Reading a nanobody interface through its mutants

The target is a PASTA domain-containing protein from an unclassified Pseudonocardia.

Target sequence: MAEPTPIAAAPVATSWTMPNLVGTGLQDAQDAIQTLTSYGIAITKSHDATGAGRRQILDRDWKVCDQNVSPGATITSGTLIDFGAAKLSESC

Starting nanobody, numbered sequentially rather than by an antibody scheme: QVQLQESGGGLVQAGGSLRLSCAASGNIPRIYRMGWYRQAPGKEREFVASINSDGRTYYADSVKGRFTISRDNAKNTVYLQMNSLKPEDTAVYYCAVKAYLRGAGYLYLDYWGQGTQVTVSS

A model of the two together, with the target as the first chain:
């Protein structure tokens, strides 16, 4: 049996540029971070931007009003991303 | 390291008005949001009003049209003007501040005041 040829390792990105996700759906924002980082950042946090303490149980019901990491900033696998969110029907 | 002190509470007749103040002191980091919460005896703490860093305000449905939140950025002080008070507004009112954690850059910390009693008699 021939020994398998190793595949040359592609460079693995360890940092990325934070996108602007304000105005997107909360689920779409998490998906965008996961896709950008190839799951190097698999989980993002969220909070009720109004302060009312409502939980974002269904991310599809919420939109991003603000993000703790500014667009253009460098993010890594250790960066905690936290979206301030409001209901789709609410103003940011 | 950050202290919040509420003032302006007291006893008032139904239909009356009160103005609460909350001053933040100490080594104050960049503020994300300031707000007011209240807790009546035997009930869970509930949201009343908030104001974010760009001045946008939010209100619980039960206080819309009667309460107005405002802030003085130079003094790191938030105010709650309470008009048309009802006995149902009786509670301890707490000031809360969400701010960015110094040195971490991207994390938040929540600070709470000790509360001020508001009592609305019928």
């Amino acid at each position: 049996m021939a020994e398998p040829t190793p595949i040359a390792a592609a460079p693995v990105a360890t940092s990325w540029t934070m996108p602007n996700l304000v105005g997107t759906g909360l689920q779409d924002a998490q998906d965008a971070i996961q896709t950008l980082t190839s799951y190097g950042i698999a989980i993002t946090k969220s909070h009720d931007a109004t302060g009312a303490g409502r939980r974002q149980i269904l991310d599809r019901d919420w939109k991003v009003c603000d993000q703790n990491v500014s667009p253009g900033a460098t993010i890594t696998s250790g960066t905690l991303i936290d979206f301030g969110a409001a209901k789709l029907s609410e103003s940011c | 390291q950050v202290q919040l002190q509420e003032s302006g509470g007291g006893l008032v007749q139904a239909g009356g008005s009160l103005r609460l103040s909350c001053a933040a002191s100490g080594n104050i980091p960049r503020i994300y949001r300031m707000g007011w919460y209240r807790q009546a005896p035997g009930k869970e703490r509930e949201f009343v009003a908030s104001i974010n860093s760009d001045g946008r305000t939010y209100y619980a449905d039960s206080v819309k049209g009667r309460f107005t939140i405002s802030r003085d950025n130079a003094k790191n002080t938030v105010y709650l003007q309470m008009n048309s008070l009802k006995p149902e507004d009786t509670a301890v009112y707490y000031c809360a501040v969400k701010a960015y954690l110094r040195g971490a850059g991207y994390l938040y910390l929540d600070y709470w005041g000790q509360g001020t009693q508001v009592t609305v008699s019928s």

Every structure and effect described here comes from a computer model's view of the interface, not from measurement.

What happens when the starting nanobody, our first baseline, receives p.Ser50Ala and p.Arg56Leu in CDR2 and p.Leu107Ile in CDR3?

Prediction: Binding diminishes sharply. In the baseline, binder Ser50 and Arg56 hydrogen-bond to the backbone of target Thr50 and Cys92, respectively, while binder Leu107 grazes target Leu80. Alanine and leucine side chains cannot form such bonds, which may matter, but the mutant cannot be placed reliably on the target.

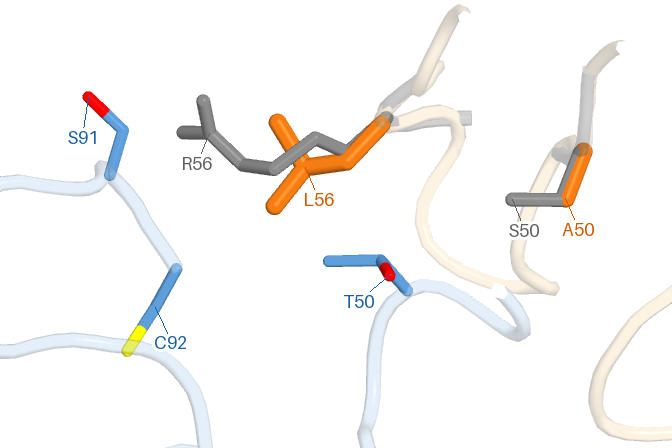
Mutations p.Arg56Leu and p.Ser50Ala are overlaid on the baseline pose, with old side chains gray, new ones orange, and target Thr50, Ser91 and Cys92 blue. Only one of the repeated predictions is pictured each time, with dashes for its possible hydrogen bonds; only those that persist from model to model count as bonds in the text.

What about p.Arg56Ile in CDR2, with p.Leu107Asp and p.Asp110Glu in CDR3?

Prediction: The combination is helpful and becomes the baseline. Binder Ile56 gives up arginine's hydrogen bond but rests against target Ser91 as well as Cys92, so a compact nonpolar side chain may suit this patch. Binder position 107 still skims target Leu80, and position 110 has no stable partner before or after. No single mutation can be credited.

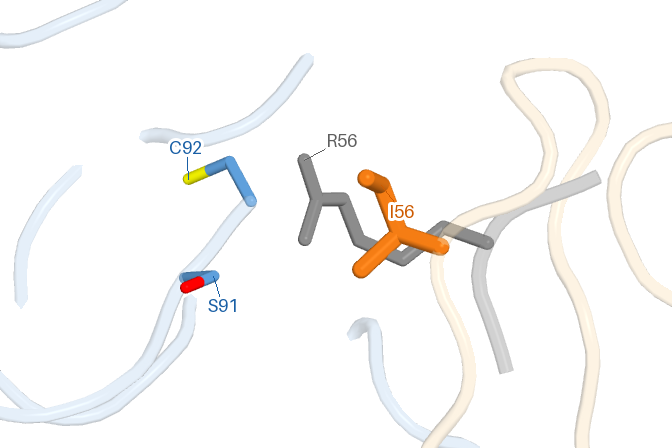
Mutation p.Arg56Ile is shown beside target Ser91 and Cys92.

How does the binder respond to p.Tyr58Phe in CDR2 plus p.Tyr106Val and p.Tyr108Met in CDR3?

Prediction: These are very harmful, leaving no dependable model of the complex. Phenylalanine lacks the hydroxyl that probably links binder Tyr58 to the backbone of target Ser91. The other mutations remove broad rings: binder Tyr106 lies against target Asn68 and Val69, and binder Tyr108 against target His47, Asn68 and Asp82. Any of these losses could contribute.

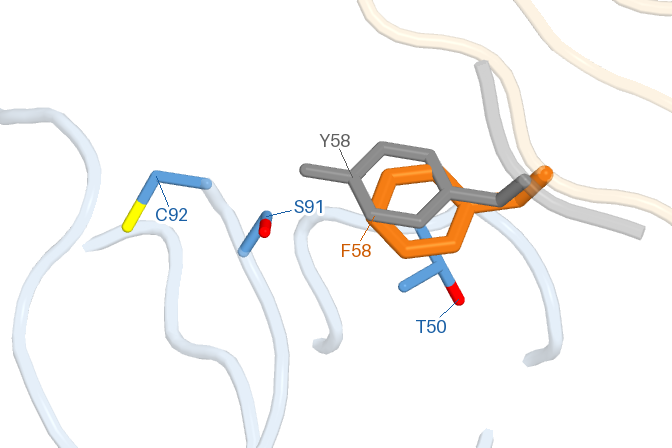
Mutation p.Tyr58Phe appears with target Thr50, Ser91 and Cys92.

What follows from p.Tyr32Arg in CDR1, p.Ile56Ser in CDR2 and p.Tyr100Arg in CDR3?

Prediction: Binding falls steeply, and the mutant's placement is uncertain. Binder Tyr32 both touches and hydrogen-bonds to target His47 and Asp66. Arginine could in principle pair with aspartate, but may not reproduce the ring's fit. Serine offers less surface to target Ser91 and Cys92, while binder Tyr100 has no lasting contact to lose.

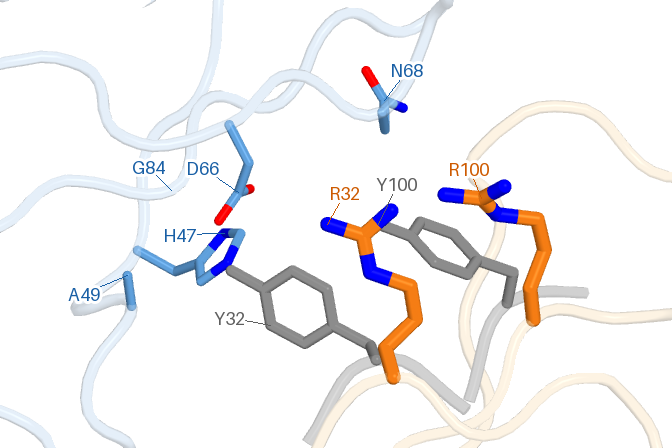
Mutations p.Tyr32Arg and p.Tyr100Arg are overlaid on the baseline pose near target His47, Asp66 and Asn68.

How do p.Ile56Ala, p.Tyr58Trp and p.Tyr108Asp fare together?

Prediction: They do great harm, and no trustworthy pose emerges. Alanine shortens the side chain facing target Ser91 and Cys92, and tryptophan puts a larger ring without a hydroxyl by target Thr50. At binder position 108, a negative charge replaces the ring next to target Asp82, making repulsion plausible.

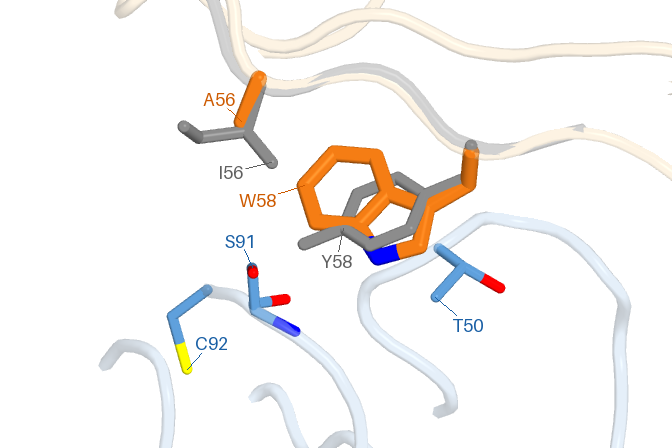
Mutations p.Tyr58Trp and p.Ile56Ala are drawn on the baseline pose with target Thr50, Ser91 and Cys92.

What if CDR1 takes p.Tyr32Met and p.Arg33Ala while CDR3 takes p.Asp107Val?

Prediction: Binding is greatly diminished. Binder Arg33 normally hydrogen-bonds to the backbone of target Ala49 and lies along target Thr50 and Gly51, a reach alanine cannot match. Methionine lacks tyrosine's hydroxyl for bonding to target His47 and Asp66, while binder position 107 is peripheral. With no reliable complex, these explanations remain inferences.

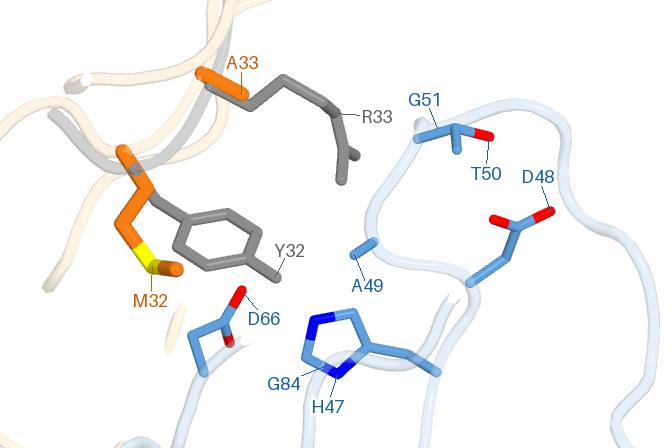
Mutations p.Tyr32Met and p.Arg33Ala are overlaid on the baseline pose beside target His47, Ala49, Thr50, Gly51 and Asp66.

What is the effect of p.Tyr58Ile with the CDR3 mutation p.Gly105Asn?

Prediction: The pair is strongly harmful, and the binding geometry is unresolved. Isoleucine removes the ring against target Thr50 and the hydroxyl available to target Ser91. Binder Gly105 only brushes target Asn68 and Leu80, but glycine permits unusual backbone angles, so replacing it could also alter the loop.

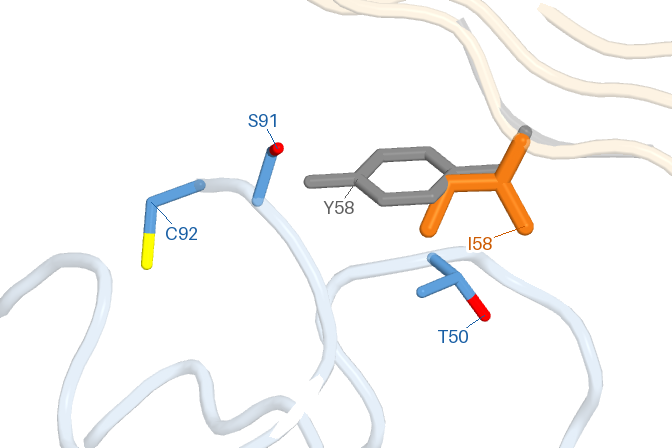
Mutation p.Tyr58Ile is placed on the baseline pose near target Thr50, Ser91 and Cys92.

Where do p.Ser50Thr, p.Ile56Val and p.Tyr108Thr lead?

Prediction: They lead to much weaker binding, without a credible pose. The first two are modest changes, keeping a hydroxyl near target Thr50 and a branched side chain near target Cys92. Threonine at binder position 108 is probably too short to span target His47, Asn68 and Asp82, though its effect is not isolated.

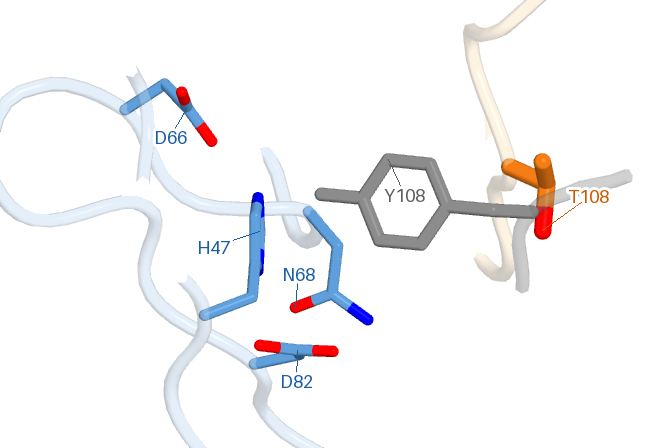
Mutation p.Tyr108Thr is shown with target His47, Asp66, Asn68 and Asp82.

What comes of combining p.Tyr32Lys and p.Ile56Ser with p.Lys98Arg in CDR3?

Prediction: This mutant is far worse than the baseline and cannot be positioned with confidence. As with arginine earlier, a positive charge at binder position 32 brings no evident reward from target Asp66. Both mutants also carry p.Ile56Ser, however, so the causes are entangled. Binder Lys98 has only a glancing contact with target His47 in the baseline.

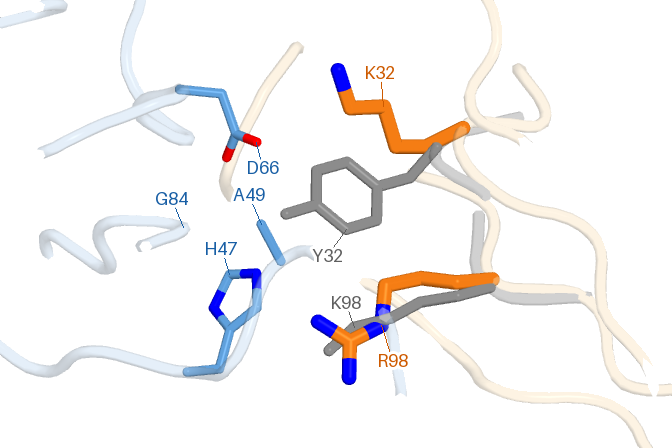
Mutations p.Tyr32Lys and p.Lys98Arg are overlaid on the baseline pose near target His47 and Asp66.

How about p.Arg33Lys, p.Ile56Leu and p.Asp107Gly?

Prediction: Together they diminish binding severely, leaving the new contacts unknown. Lysine preserves the charge of binder Arg33 but not its flat guanidinium group, which may better suit the target loop from Ala49 to Gly51. Leucine changes the branching beside target Ser91 and Cys92, and glycine may loosen CDR3.

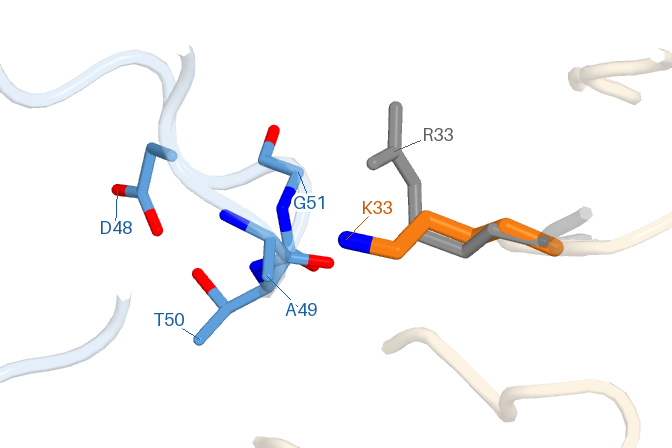
Mutation p.Arg33Lys is drawn on the baseline pose with target Asp48, Ala49, Thr50 and Gly51.

What do p.Asp54Gly in CDR2 and p.Tyr100His in CDR3 do?

Prediction: They boost binding, and both join the baseline. Neither binder position holds a persistent contact with the target before or after mutation, so the contacts do not explain the gain.

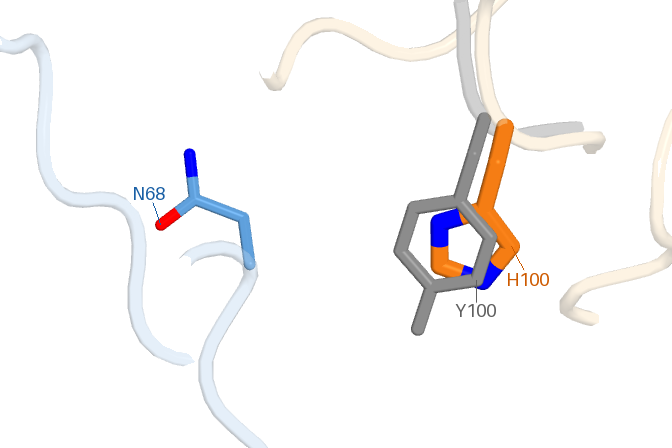
Mutation p.Tyr100His appears beside target Asn68.

How does this baseline take p.Tyr32Val, p.Ser50Arg and p.Ile56Glu?

Prediction: The set is highly harmful, and no convincing complex forms in the model. Valine removes the ring facing target His47 and Asp66. Arginine may crowd the spot where the small binder Ser50 bonds to the backbone of target Thr50, and glutamate brings charge to the contact with target Ser91 and Cys92.

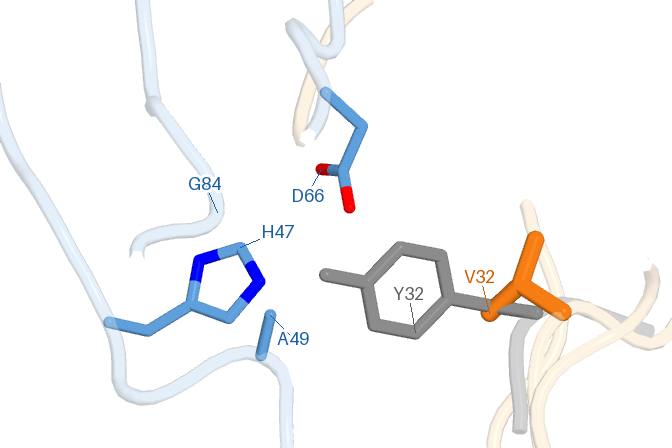
Mutation p.Tyr32Val is overlaid on the baseline pose near target His47 and Asp66.

What results from p.Tyr58His and p.Lys98Glu?

Prediction: Binding drops substantially. Binder His58 keeps tyrosine's contacts with target Thr50 and Ser91, and binder position 98 still grazes target His47. Elsewhere, binder Asn52 gains a hydrogen bond to the backbone of target Cys92, but binder Tyr32 loses its bond to target His47 and its close fit against target His47 and Asp66. A negative charge near that aspartate may unsettle the patch.

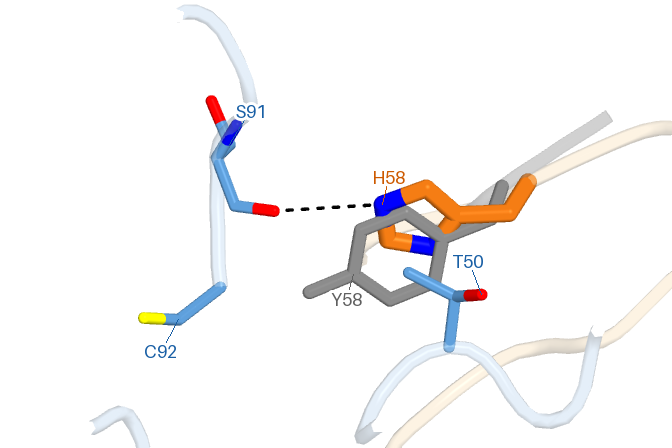
Mutation p.Tyr58His is shown with target Thr50, Ser91 and Cys92.

What if p.Ile56Leu is paired with p.Tyr106Asp?

Prediction: The pairing is very harmful. Binder Leu56 still meets target Ser91 and Cys92. Binder Asp106 keeps contact with target Val69 and gains hydrogen bonding to target Ser70, but loses the main-chain bond to target Asn68 and tyrosine's contacts with target Asn68 and Thr79. New hydrogen bonds apparently need not repay what they displace.

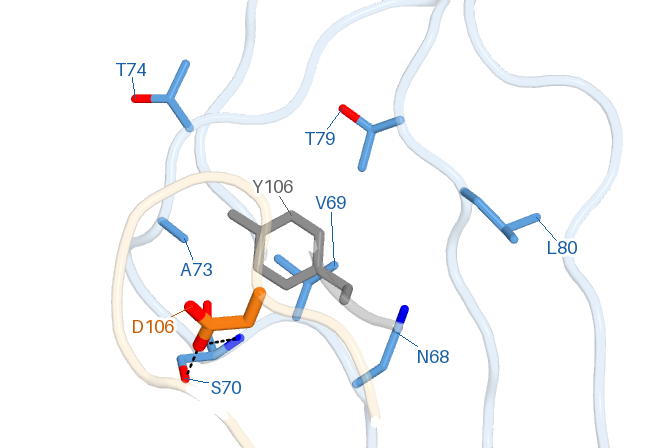
Mutation p.Tyr106Asp appears among target Asn68, Val69, Ser70 and Thr79.

How does a mutant with p.Ile56Trp, p.Tyr58Asn and p.Lys98His compare?

Prediction: It binds far less well, with no settled placement. Tryptophan may be too bulky beside target Ser91 and Cys92, while asparagine may be too short to cover target Thr50 and reach target Ser91. Histidine also shortens and largely neutralizes the binder side chain that skims target His47.

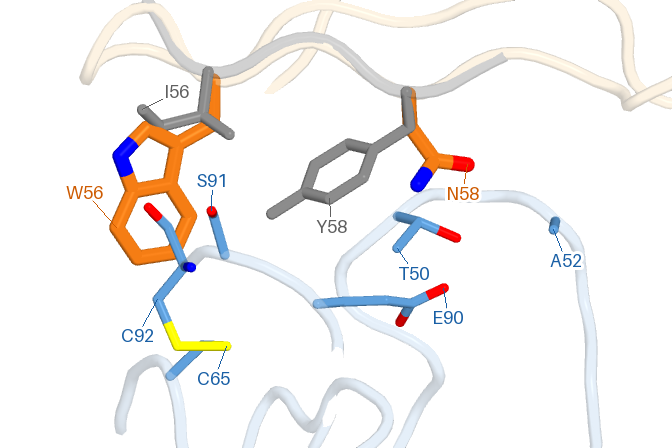
Mutations p.Tyr58Asn and p.Ile56Trp are drawn on the baseline pose with target Thr50, Ser91 and Cys92.

What happens with p.Asn52Gly in CDR2, alongside p.Ile56Leu and p.Tyr106Gln?

Prediction: Binding is heavily diminished. Binder position 52 loses its faint touch on target Cys92, while binder Leu56 retains isoleucine's partners. Binder Gln106 keeps the main-chain bond to target Asn68 but no longer nestles against target Asn68, Val69 and Thr79. That bond alone seems insufficient, although glycine or leucine could share the blame.

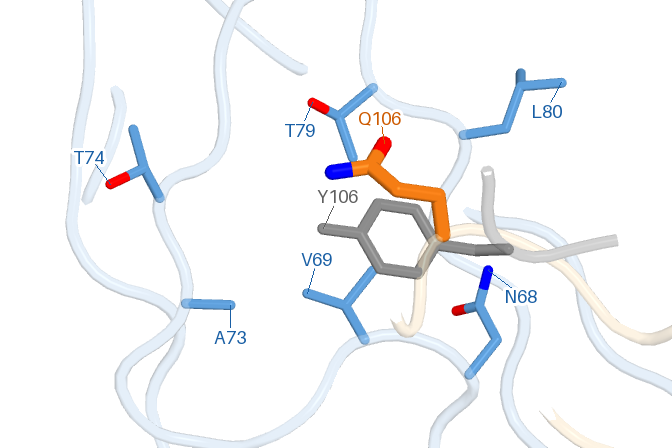
Mutation p.Tyr106Gln is shown near target Asn68, Val69 and Thr79.

What about p.Pro29Asp and p.Tyr32Phe in CDR1, with p.Tyr106Pro in CDR3?

Prediction: These are helpful, and all three enter the baseline. Binder position 29 remains without a stable partner. Binder Phe32 stays against target Asp66 but gives up tyrosine's hydrogen bonds and its contact with target His47. Binder Pro106 keeps the main-chain bond to target Asn68 and contact with target Val69, while losing the ring's fit against target Asn68 and Thr79.

The gains appear elsewhere. Binder Lys98 now hydrogen-bonds to target His47 and forms a salt bridge with target Asp66, and binder His100 bonds to the backbone of target Asn68. Proline may stiffen CDR3 in a useful shape, and removing the hydroxyl at binder position 32 may make room for lysine, but neither idea is tested separately.

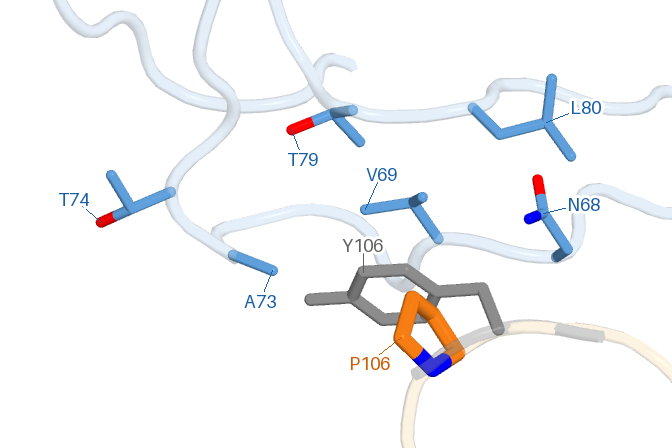
Mutation p.Tyr106Pro appears with target Asn68, Val69 and Thr79.

What follows from p.Phe32Tyr, p.Arg33Met and p.Asn52Tyr?

Prediction: The harm is large, and the pose becomes unreliable. Tyrosine at binder position 32 is compatible with earlier baselines, though it might now compete with binder Lys98. Methionine cannot supply arginine's hydrogen bond to the backbone of target Ala49, and a ring at binder position 52 may crowd target Cys92, which asparagine only brushes.

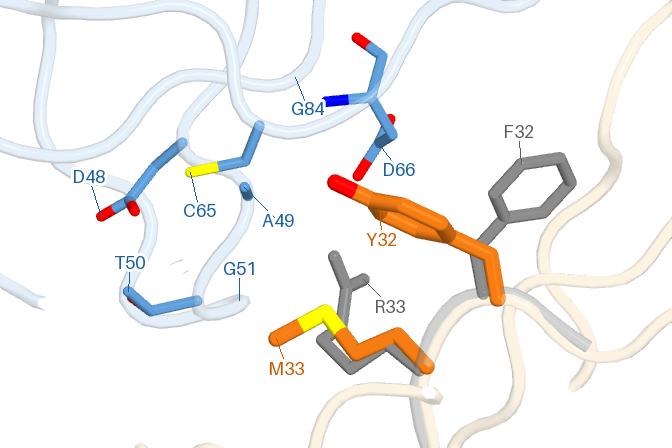
Mutations p.Phe32Tyr and p.Arg33Met are overlaid on the baseline pose near target Ala49, Thr50, Gly51 and Asp66.

The best design overall carries p.Pro29Asp, p.Tyr32Phe, p.Asp54Gly, p.Arg56Ile, p.Tyr100His, p.Tyr106Pro, p.Leu107Asp and p.Asp110Glu. It is predicted to bind far better than the starting nanobody, and its interface is modelled with confidence.

Final sequence: QVQLQESGGGLVQAGGSLRLSCAASGNIDRIFRMGWYRQAPGKEREFVASINSGGITYYADSVKGRFTISRDNAKNTVYLQMNSLKPEDTAVYYCAVKAHLRGAGPDYLEYWGQGTQVTVSS

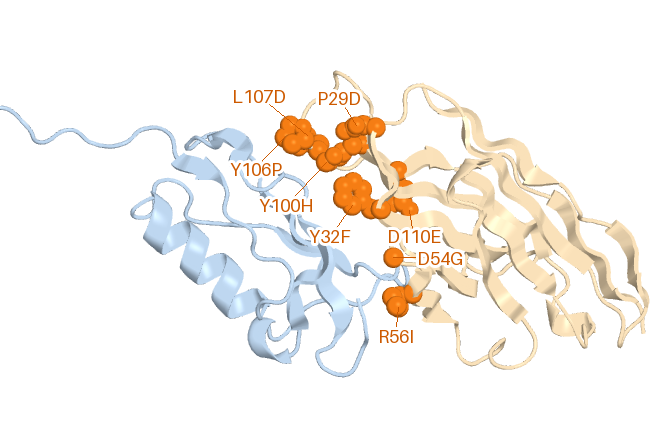
The whole final complex shows the target in pale blue and the binder in pale orange, with side chains that differ from the start as orange spheres.

The predictions favor a binder that hydrogen-bonds to this target's exposed backbone. Along the target loop from Ala49 to Ala52, that means a long donor at binder Arg33, a small hydroxyl at binder Ser50, and the framework aromatics Tyr37 and Phe47, the first bonding and the second adding surface. Near target Ser91 and Cys92, they favor a medium-sized nonpolar side chain such as binder Ile56 and a ring able to donate a hydrogen bond, such as binder Tyr58.

Around target His47, Asp66 and Asn68, the favored binder offers aromatic rings at positions 32 and 108, a positive Lys98 and a hydrogen-bonding His100. In the final model, binder Tyr108 also bonds to target Asp66 and the backbone of target Gln67 and Asn68. Binder position 106 does best with proline or tyrosine, which preserve both the main-chain bond to target Asn68 and contact with target Val69.

The predictions disfavor mutants that remove the binder's rings at 32 or 108, replace its Arg33, Ser50 or Tyr58, or put an acidic side chain at 98 or 106. Because every mutant combines several mutations, each preference at a single position remains an inference.